Antibody variants against ribosomal protein uS7c

The starting design is an antibody Fv that sits on a largely helical surface of its target, the small ribosomal subunit protein uS7c (rps7) of Euglena longa. All structures and binding outcomes here are computed predictions, and none comes from an experiment.

Target sequence: MSTRKLQKRKILPNDSIYNSLLVSQTINKILSKGKKNIARYIFYKSMQNIEKIKNENPLDIFKKAVDNATPSIELRTQKRKKGQISKISIKTKLERRNKIALKFIINSAKKRSEKNIIQKLQGEILDAYNNTGAAVQKKEEIEKSKSPVNNNKKFISKNKKSKNKKQKKRLKRKKNIY

Starting design: VH: QITLKESGPTLVKPTQTLTLTCTVSGFSLSRYYVHWIRQPPGKALEWLGVIYFSDNTDYNAAFMSRLTITKDNSKNQVVLTMNNMDPVDTATYYCARDYYDFDGYGMDVWGQGTLVTVSS VL: DIQMTQSPSSLSASVGDRVTITCKASQDISNHVAWYQQKPGKAPKLLIYAASSLQSGVPDRFSGSGYGTDFTFTISSLQPEDIATYFCQQYEWYPYTFGQGTKLEIK

Here is the predicted structure of the unmutated complex.
């Protein structure tokens, strides 16, 4: 049996309905603190409703929605001399940018006016699929902070992470670099 | 049967713009990313860029100033445009698909490639 | 950019031999390595992804291992149809980068 300190990486299995890592990652973000059965129900019911509305494979719809909400860069806060604070655009891994997109979709859905969380989530996903809605607006705000006018030098700050934390992220990583 | 096929000119003069079309069959551009890769004669493969399920792209920084990738899902086509061609850009150009689902699984199917020669 | 250093650059072996090719990344790429076979005049064919996962339809004499920076590709018993150039590729960070290849010949 292994010790708990050697195995800090969690391998997240694909979801059972769509056989998708993206879906598993999304379900984990809908509700925190171990309410995973409720989060599964919310997500799968939203996807069923999307299929009825669009008459298309809802996984394809969701994948495009996530792409539309995925920013091309990440903003990092950097402290400058004399106590000034500024933001610097950096390019990060696609997986990390996708996580940002999932956060935008879920948080924006929670703020919607529909009757229940299932309808809120399906509405946000459909809006993002059409390249609109609050999640895509959040993505566009990040892209404007990059600004075409001064979008020419990106400082790639390796975070001061502890050495080797990335190895426990398991077996697969997709990266984005410039 | 799953296929990708590159088509376009095989001879281009320096400074001209190259346009290559990747025509796909047997799979959906809504489910796979498409990459462009080139191989100069006798040299290693070079990754050029990718187009996602949306129309968003990422490019190799070495080429991004002169590289554009677009697609039309209804025509099953992905188009590479590269401006200001130079003899060093002589290579075999490939498109390849990538099943992406929060992580990648390698590029599992490639087109046959097309040799593009850049010379006067 | 992440440099993928592949060795050897060429290799001669007999049918039935065990063949080993290595690839070293200039920085940590976890398990995001693929291995390809390329025959003359043909496109690369994916053999291994995620360092050790065998692509569907690929014979099980092909295998891979490694994590972090050091990766190994193995053919357990070389067959005549395995004459090709073999490449490693990392897909952890853009731009994706490839090893320069190992040309494999049969004695």
């Amino acid at each position: 049996m292994s010790t708990r300190k050697l195995q800090k990486r969690k391998i997240l299995p694909n979801d059972s309905i769509y056989n998708s890592l993206l879906v598993s990652q999304t379900i984990n973000k809908i509700l925190s603190k171990g309410k995973k059965n409720i989060a599964r129900y919310i997500f799968y019911k939203s996807m069923q409703n999307i299929e009825k509305i669009k008459n298309e494979n809802p996984l394809d719809i969701f994948k495009k929605a996530v792409d539309n909400a995925t920013p091309s860069i990440e903003l990092r806060t950097q402290k400058r001399k004399k106590g000034q604070i500024s933001k610097i655009s950096i390019k990060t891994k696609l997986e990390r940018r996708n996580k940002i997109a999932l956060k935008f979709i879920i948080n924006s859905a929670k703020k919607r006016s529909e009757k229940n969380i299932i309808q809120k989530l399906q509405g946000e996903i459909l809006d993002a699929y059409n390249n609109t809605g609050a999640a895509v607006q959040k993505k566009e705000e990040i892209e404007k902070s990059k600004s075409p006018v001064n979008n020419n030098k990106k400082f790639i700050s390796k975070n001061k992470k502890s050495k080797n934390k990335k190895q426990k992220k398991r077996l697969k990583r997709k990266k984005n670099i410039y | 049967q799953i296929t990708l096929k590159e088509s376009g000119p095989t001879l281009v003069k320096p400074t001209q713009t190259l346009t290559l079309t990747c025509t796909v069959s047997g799979f959906s551009l809504s489910r796979y990313y498409v990459h462009w890769i080139r191989q100069p004669p006798g040299k290693a493969l070079e990754w050029l860029g990718v187009i996602y399920f949306s129309d968003n792209t990422d490019y190799n920084a070495a080429f991004m100033s002169r590289l554009t990738i677009t697609k039309d899902n209804s025509k099953n086509q992905v188009v590479l445009t590269m401006n200001n061609m130079d003899p060093v850009d002589t290579a075999t150009y490939y498109c390849a698909r990538d099943y992406y689902d929060f992580d990648g699984y390698g590029m599992d199917v490639w087109g046959q490639g097309t040799l593009v020669t850049v010379s006067s | 950019d992440i440099q993928m250093t592949q060795s050897p650059s060429s290799l001669s072996a007999s049918v039935g031999d065990r063949v080993t090719i290595t690839c070293k990344a200039s920085q940590d790429i976890s398990n995001h390595v693929a291995w390809y076979q390329q025959k003359p005049g043909k496109a690369p064919k994916l053999l291994i992804y995620a360092a050790s996962s065998l692509q569907s339809g690929v014979p099980d004499r092909f295998s891979g291992s490694g994590y972090g920076t050091d990766f190994t590709f193995t053919i357990s018993s070389l067959q005549p149809e395995d004459i090709a150039t073999y490449f490693c590729q990392q897909y952890e960070w853009y731009p994706y980068t490839f090893g320069q290849g190992t040309k494999l010949e049969i004695k």

The prefixes H: and L: mark the antibody's heavy and light chains, and residues without a prefix belong to the target. Numbering runs sequentially along each chain.

The heavy chain makes most of the contacts. In CDR-H3, H:Phe102 nestles among Leu21, Leu22, Gln25, Glu95, Asn98, Lys99 and Leu102, while H:Asp101 pairs with Lys63. CDR-H2 gathers around Asp67, and CDR-H1 reaches Asp60. The light chain meets Lys93 through L:Glu92 and L:Trp93. Each candidate is built on and compared with the parent sequence, meaning the best design so far.

The first candidate is H:His35Tyr + H:Phe102His + H:Tyr105Glu. Of the old residues, only H:Phe102 touches the target consistently. With the parent sequence as the baseline, the combination sharply lowers predicted affinity. No reliable pose emerges. A polar histidine probably suits the leucine-rich patch poorly, although the other substitutions may share the blame.

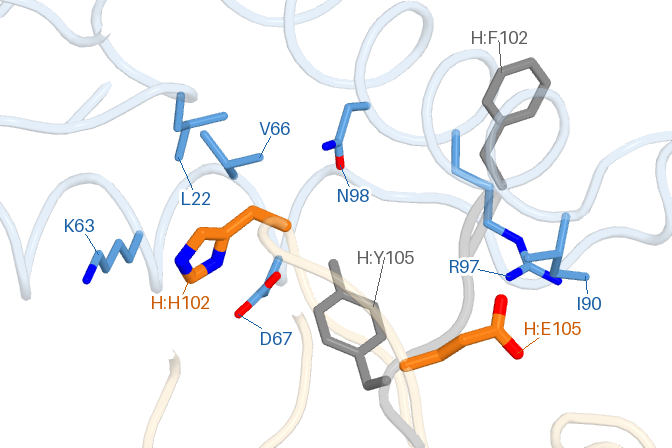
H:Phe102His and H:Tyr105Glu with Leu22, Lys63, Asp67 and Asn98, showing old side chains in gray, new ones in orange and target residues in blue. Throughout, dashed lines are the polar contacts of just the one model drawn; the description keeps to bonds found in a majority of the models.

Next comes H:Arg31Tyr + H:Phe53Trp + L:Pro95Arg. H:Arg31 forms a salt bridge with Asp60, H:Phe53 lies against Lys63 and Asp67, and L:Pro95 has no lasting contact. Basically, this set pushes predicted binding far downward. The antibody's placement becomes uncertain. Bulky rings may crowd the interface, or losing proline may reshape CDR-L3.

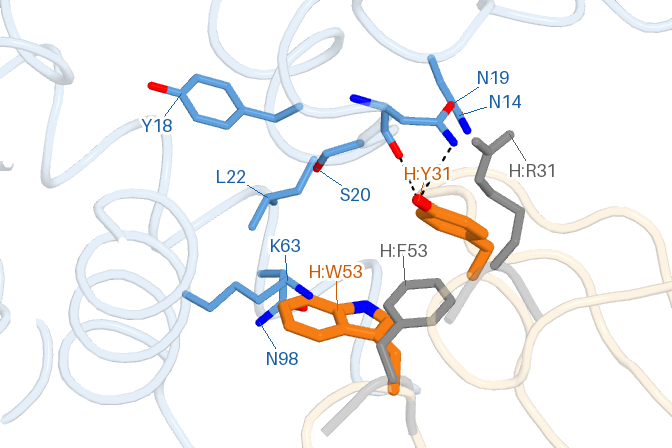
H:Arg31Tyr and H:Phe53Trp with Tyr18, Asn19, Ser20 and Lys63.

In H:Phe53Tyr + H:Asp103Arg + L:Tyr94Phe, the ring beside Lys63 and Asp67 changes along with two peripheral residues: H:Asp103 grazes Leu21, and L:Tyr94 brushes Leu94 and Arg97. In the presence of these substitutions, modelled binding appears enhanced, and the candidate becomes the parent sequence. The pose shifts. H:Tyr53 rests on Lys63 and Lys64 and keeps its backbone hydrogen bond to Asp67. H:Arg103 settles against Leu21 and L:Phe94 against Leu94, which H:Tyr33 releases. Closer packing on the leucines may explain the gain, but no single substitution can take the credit.

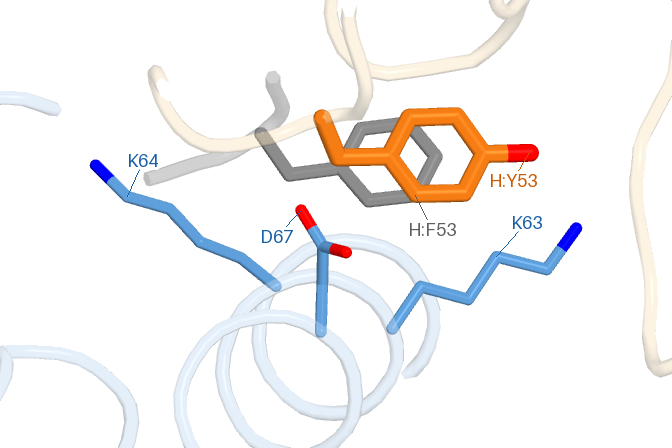
H:Phe53Tyr with Lys63, Lys64 and Asp67.

H:Tyr100Trp enlarges a residue that leans on Leu94, hydrogen-bonds to Asn98 and holds Lys63 through its backbone. Scoring this substitution suggests much poorer predicted binding. There is no dependable pose to inspect, but the larger indole may not fit the tyrosine's space.

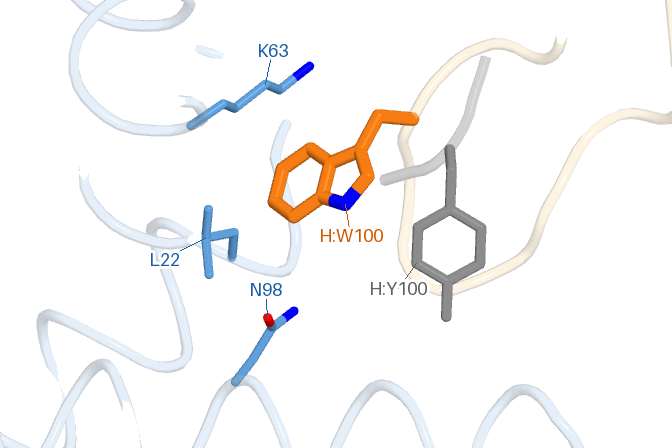
H:Tyr100Trp with Leu22, Lys63 and Asn98.

H:Asp58Asn + H:Arg103Asp replaces the salt-bridge partner of Arg97 and the arginine lying against Leu21. Swap in this pair and the antibody ends up a far weaker binder in the prediction, with no settled placement. The starting design docks with H:Asp103, so suspicion falls on the lost charge at H:Asp58, though that change is not tested alone.

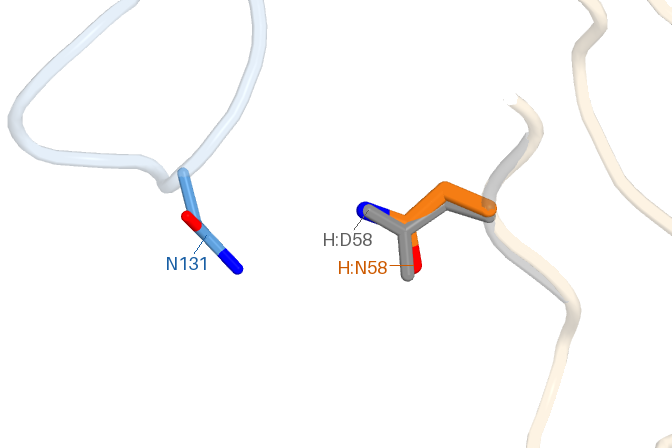
H:Asp58Asn with Asn131.

On the light chain, L:His32Tyr + L:Trp93Asn alters a histidine that scarcely reaches Glu95 and a tryptophan that covers Thr92 and Lys93. With both in place, predicted binding rises slightly, and both are carried forward. L:Tyr32 hydrogen-bonds to Glu95, while L:Asn93 keeps the Lys93 contact. As the pose shifts, H:Tyr33 gains a hydrogen bond to Asp67 and contact with Leu94, and H:Ser54 gives up a hydrogen bond to Asp67. The small gain could reflect tyrosine's longer reach or this wider adjustment.

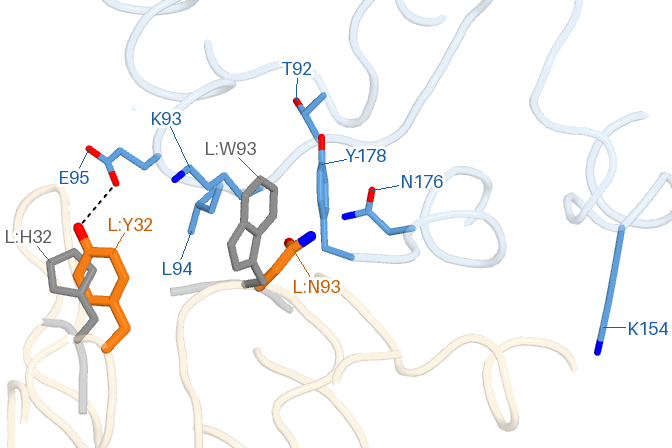
L:Trp93Asn and L:His32Tyr with Thr92, Lys93, Leu94 and Glu95.

H:Asn56Asp changes an amide that hydrogen-bonds to the backbone of Asp67. Relative to the parent sequence, it greatly lowers predicted affinity. The model finds no convincing pose. Aspartate lacks the amide's hydrogen-bond donor and brings negative charge toward Asp67, and both effects probably count against it.

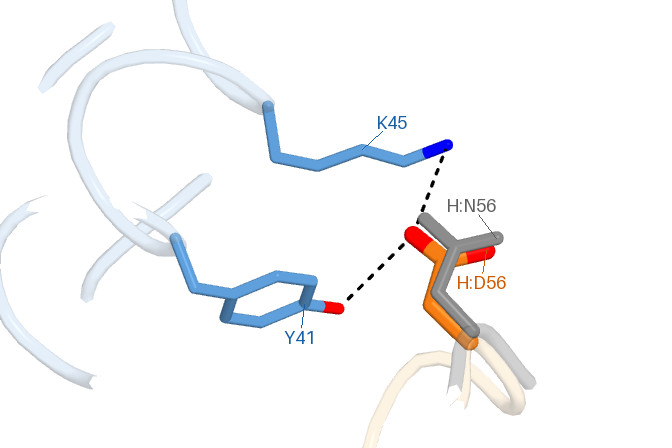
H:Asn56Asp with Tyr41 and Lys45.

H:Arg31His replaces the arginine that pairs with Asp60. Basically, it leaves predicted binding about where it was, and the parent sequence stays. Histidine hydrogen-bonds to Asp60. Elsewhere, H:Ser54 gains contacts with Asp67, while H:Tyr33 loses packing and H:Tyr100 loses its bond to Asn98. The salt bridge seems replaceable by a simple polar contact.

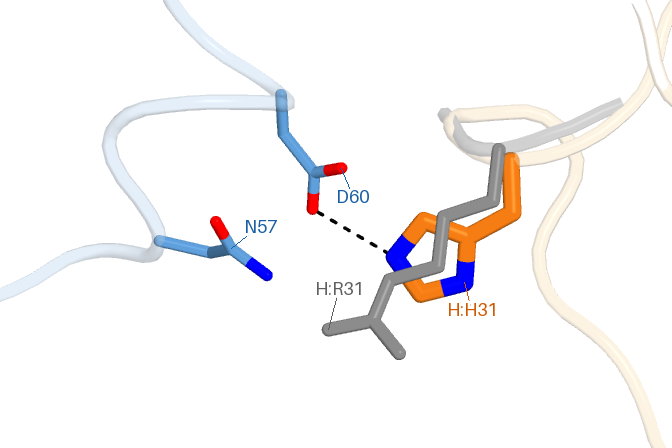
H:Arg31His with Asn57 and Asp60.

H:Tyr100Val puts a short, branched side chain in place of the tyrosine touching Lys63, Leu94 and Asn98. In its presence, computed binding appears greatly diminished. The pose is too uncertain to give contacts, but valine probably cannot reach Leu94 as the ring does. Taken with the tryptophan result, this suggests a need for a particular shape.

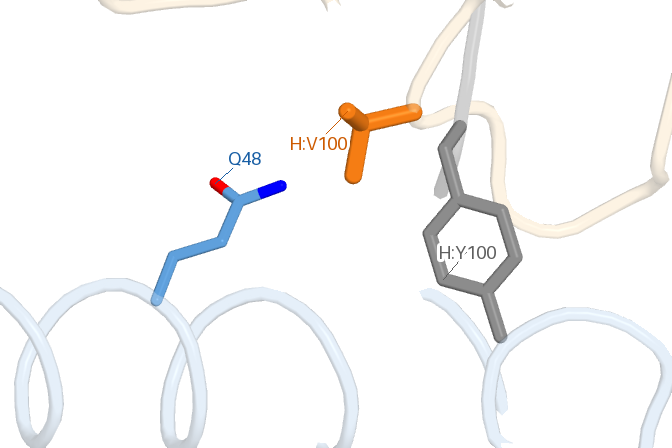
H:Tyr100Val with Gln48.

H:Ser54Asp changes a serine whose backbone hydrogen-bonds to Asp67. Scoring it suggests far poorer predicted binding, and no trustworthy pose remains. As with H:Asn56Asp, repulsion between the new carboxylate and Asp67 is the likely cause.

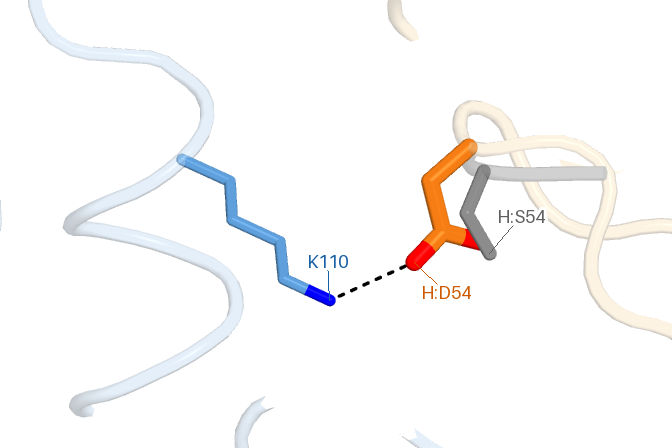
H:Ser54Asp with Lys110.

H:Arg31Ser shortens the side chain that lies against Asp60 and forms a salt bridge with it. Swap in serine and the antibody is predicted to end up a stronger binder, which makes it the parent sequence. H:Ser31 hydrogen-bonds to Asp60, H:Ser30 now touches that residue, and H:Ser54 trades its backbone bond to Asp67 for packing. The bond from H:Tyr100 to Asn98 and the salt bridge from H:Asp101 to Lys63 disappear. Since histidine also bonds to Asp60 without a gain, serine's advantage may be its small size, which could let the loop sit closer.

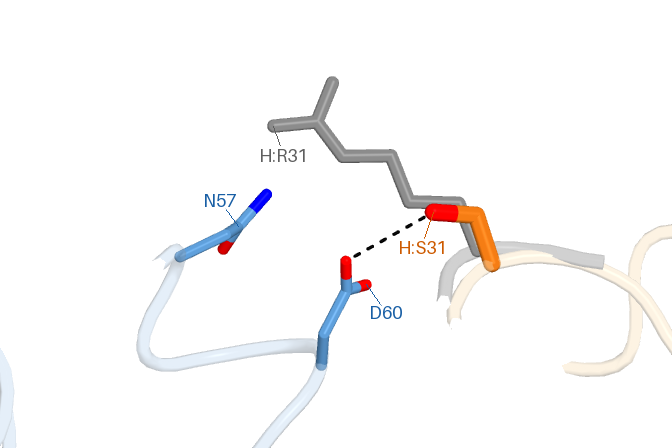
H:Arg31Ser with Asn57 and Asp60.

H:Ser54Glu + H:Phe102Met alters the serine against Asp67 and the ring lodged by Leu21 and Leu22. With this pair in place, predicted binding falls steeply. The complex has no well-defined arrangement. Another acid beside Asp67 could be enough, as H:Ser54Asp suggests, so the effect of methionine remains unknown.

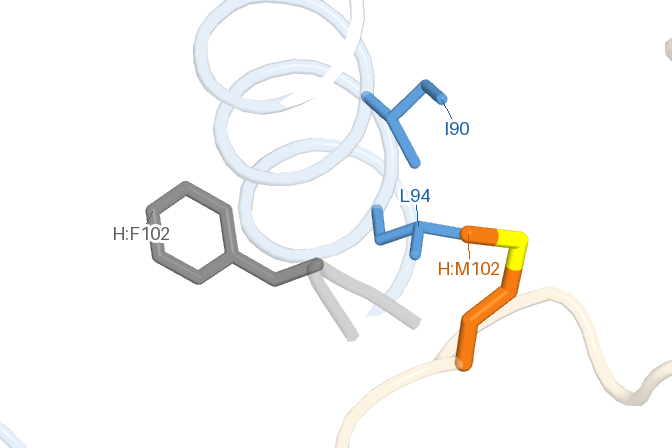
H:Phe102Met with Ile90 and Leu94.

H:Tyr100Met replaces a tyrosine that now contacts Leu94 and, through its backbone, Lys63. Against the parent baseline, it lowers predicted affinity, though less drastically than tryptophan or valine. Methionine keeps the backbone bond but leaves Leu94 for Lys175. In the shifted pose, H:Tyr52 also leaves Leu94, H:Ser30 and H:Ser54 lose their packing, and CDR-H2 gains hydrogen bonds to Lys166 and Arg173. These apparently do not make up for the fit that tyrosine provides.

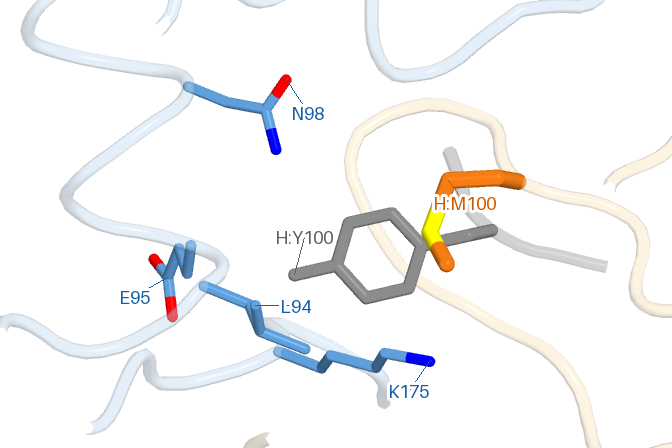
H:Tyr100Met with Leu94, Glu95, Asn98 and Lys175.

H:Ser30His enlarges a serine resting on Asp60. Basically, it pushes predicted binding neither up nor down, and it is not kept. Histidine retains the contact, so this position seems to have room to spare. New contacts between L:Asp1 and Tyr178 bring no evident benefit.

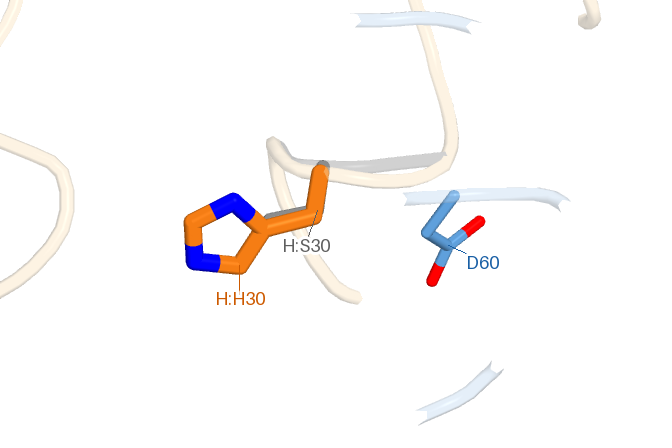
H:Ser30His with Asp60.

The best design overall carries H:Arg31Ser + H:Phe53Tyr + H:Asp103Arg + L:His32Tyr + L:Trp93Asn + L:Tyr94Phe. It is predicted to bind far better than the starting design, and its interface is modelled with confidence.

Final design: VH: QITLKESGPTLVKPTQTLTLTCTVSGFSLSSYYVHWIRQPPGKALEWLGVIYYSDNTDYNAAFMSRLTITKDNSKNQVVLTMNNMDPVDTATYYCARDYYDFRGYGMDVWGQGTLVTVSS VL: DIQMTQSPSSLSASVGDRVTITCKASQDISNYVAWYQQKPGKAPKLLIYAASSLQSGVPDRFSGSGYGTDFTFTISSLQPEDIATYFCQQYENFPYTFGQGTKLEIK

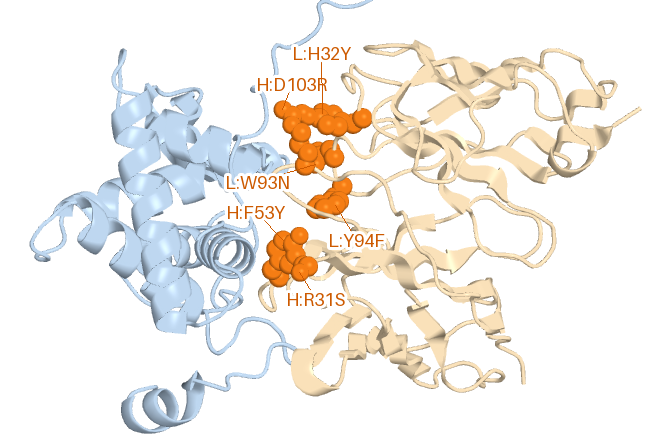
The whole final complex, with the target in pale blue, the antibody in pale orange and side chains that differ from the start as orange spheres.

The predictions favor a binder that covers this target's leucines with aromatic rings. H:Phe102 lies on Leu21 and Leu22, although it is never varied alone, and H:Tyr33, H:Tyr52, H:Tyr100 and L:Phe94 surround Leu94. Around Asp67 they favor neutral, polar side chains, namely H:Tyr53, H:Ser54 and H:Asn56. Beside Asp60, the small H:Ser31 does best. H:Tyr53, H:Arg103 and L:Phe94 are supported only as a group, as are L:Tyr32 and L:Asn93, with a smaller benefit.

Acidic residues fit where the target offers positive charge or hydrogen-bond donors: H:Asp58 by Lys91 and Arg97, L:Glu92 by Lys93, L:Asp28 by Arg9, and H:Asp101 by Ser20 and the backbone of Leu21 and Leu22. The predictions argue most clearly against placing acids next to Asp67 or exchanging H:Tyr100 for a bulkier or nonaromatic side chain, and more tentatively against giving up the charge of H:Asp58 or the ring of H:Phe102.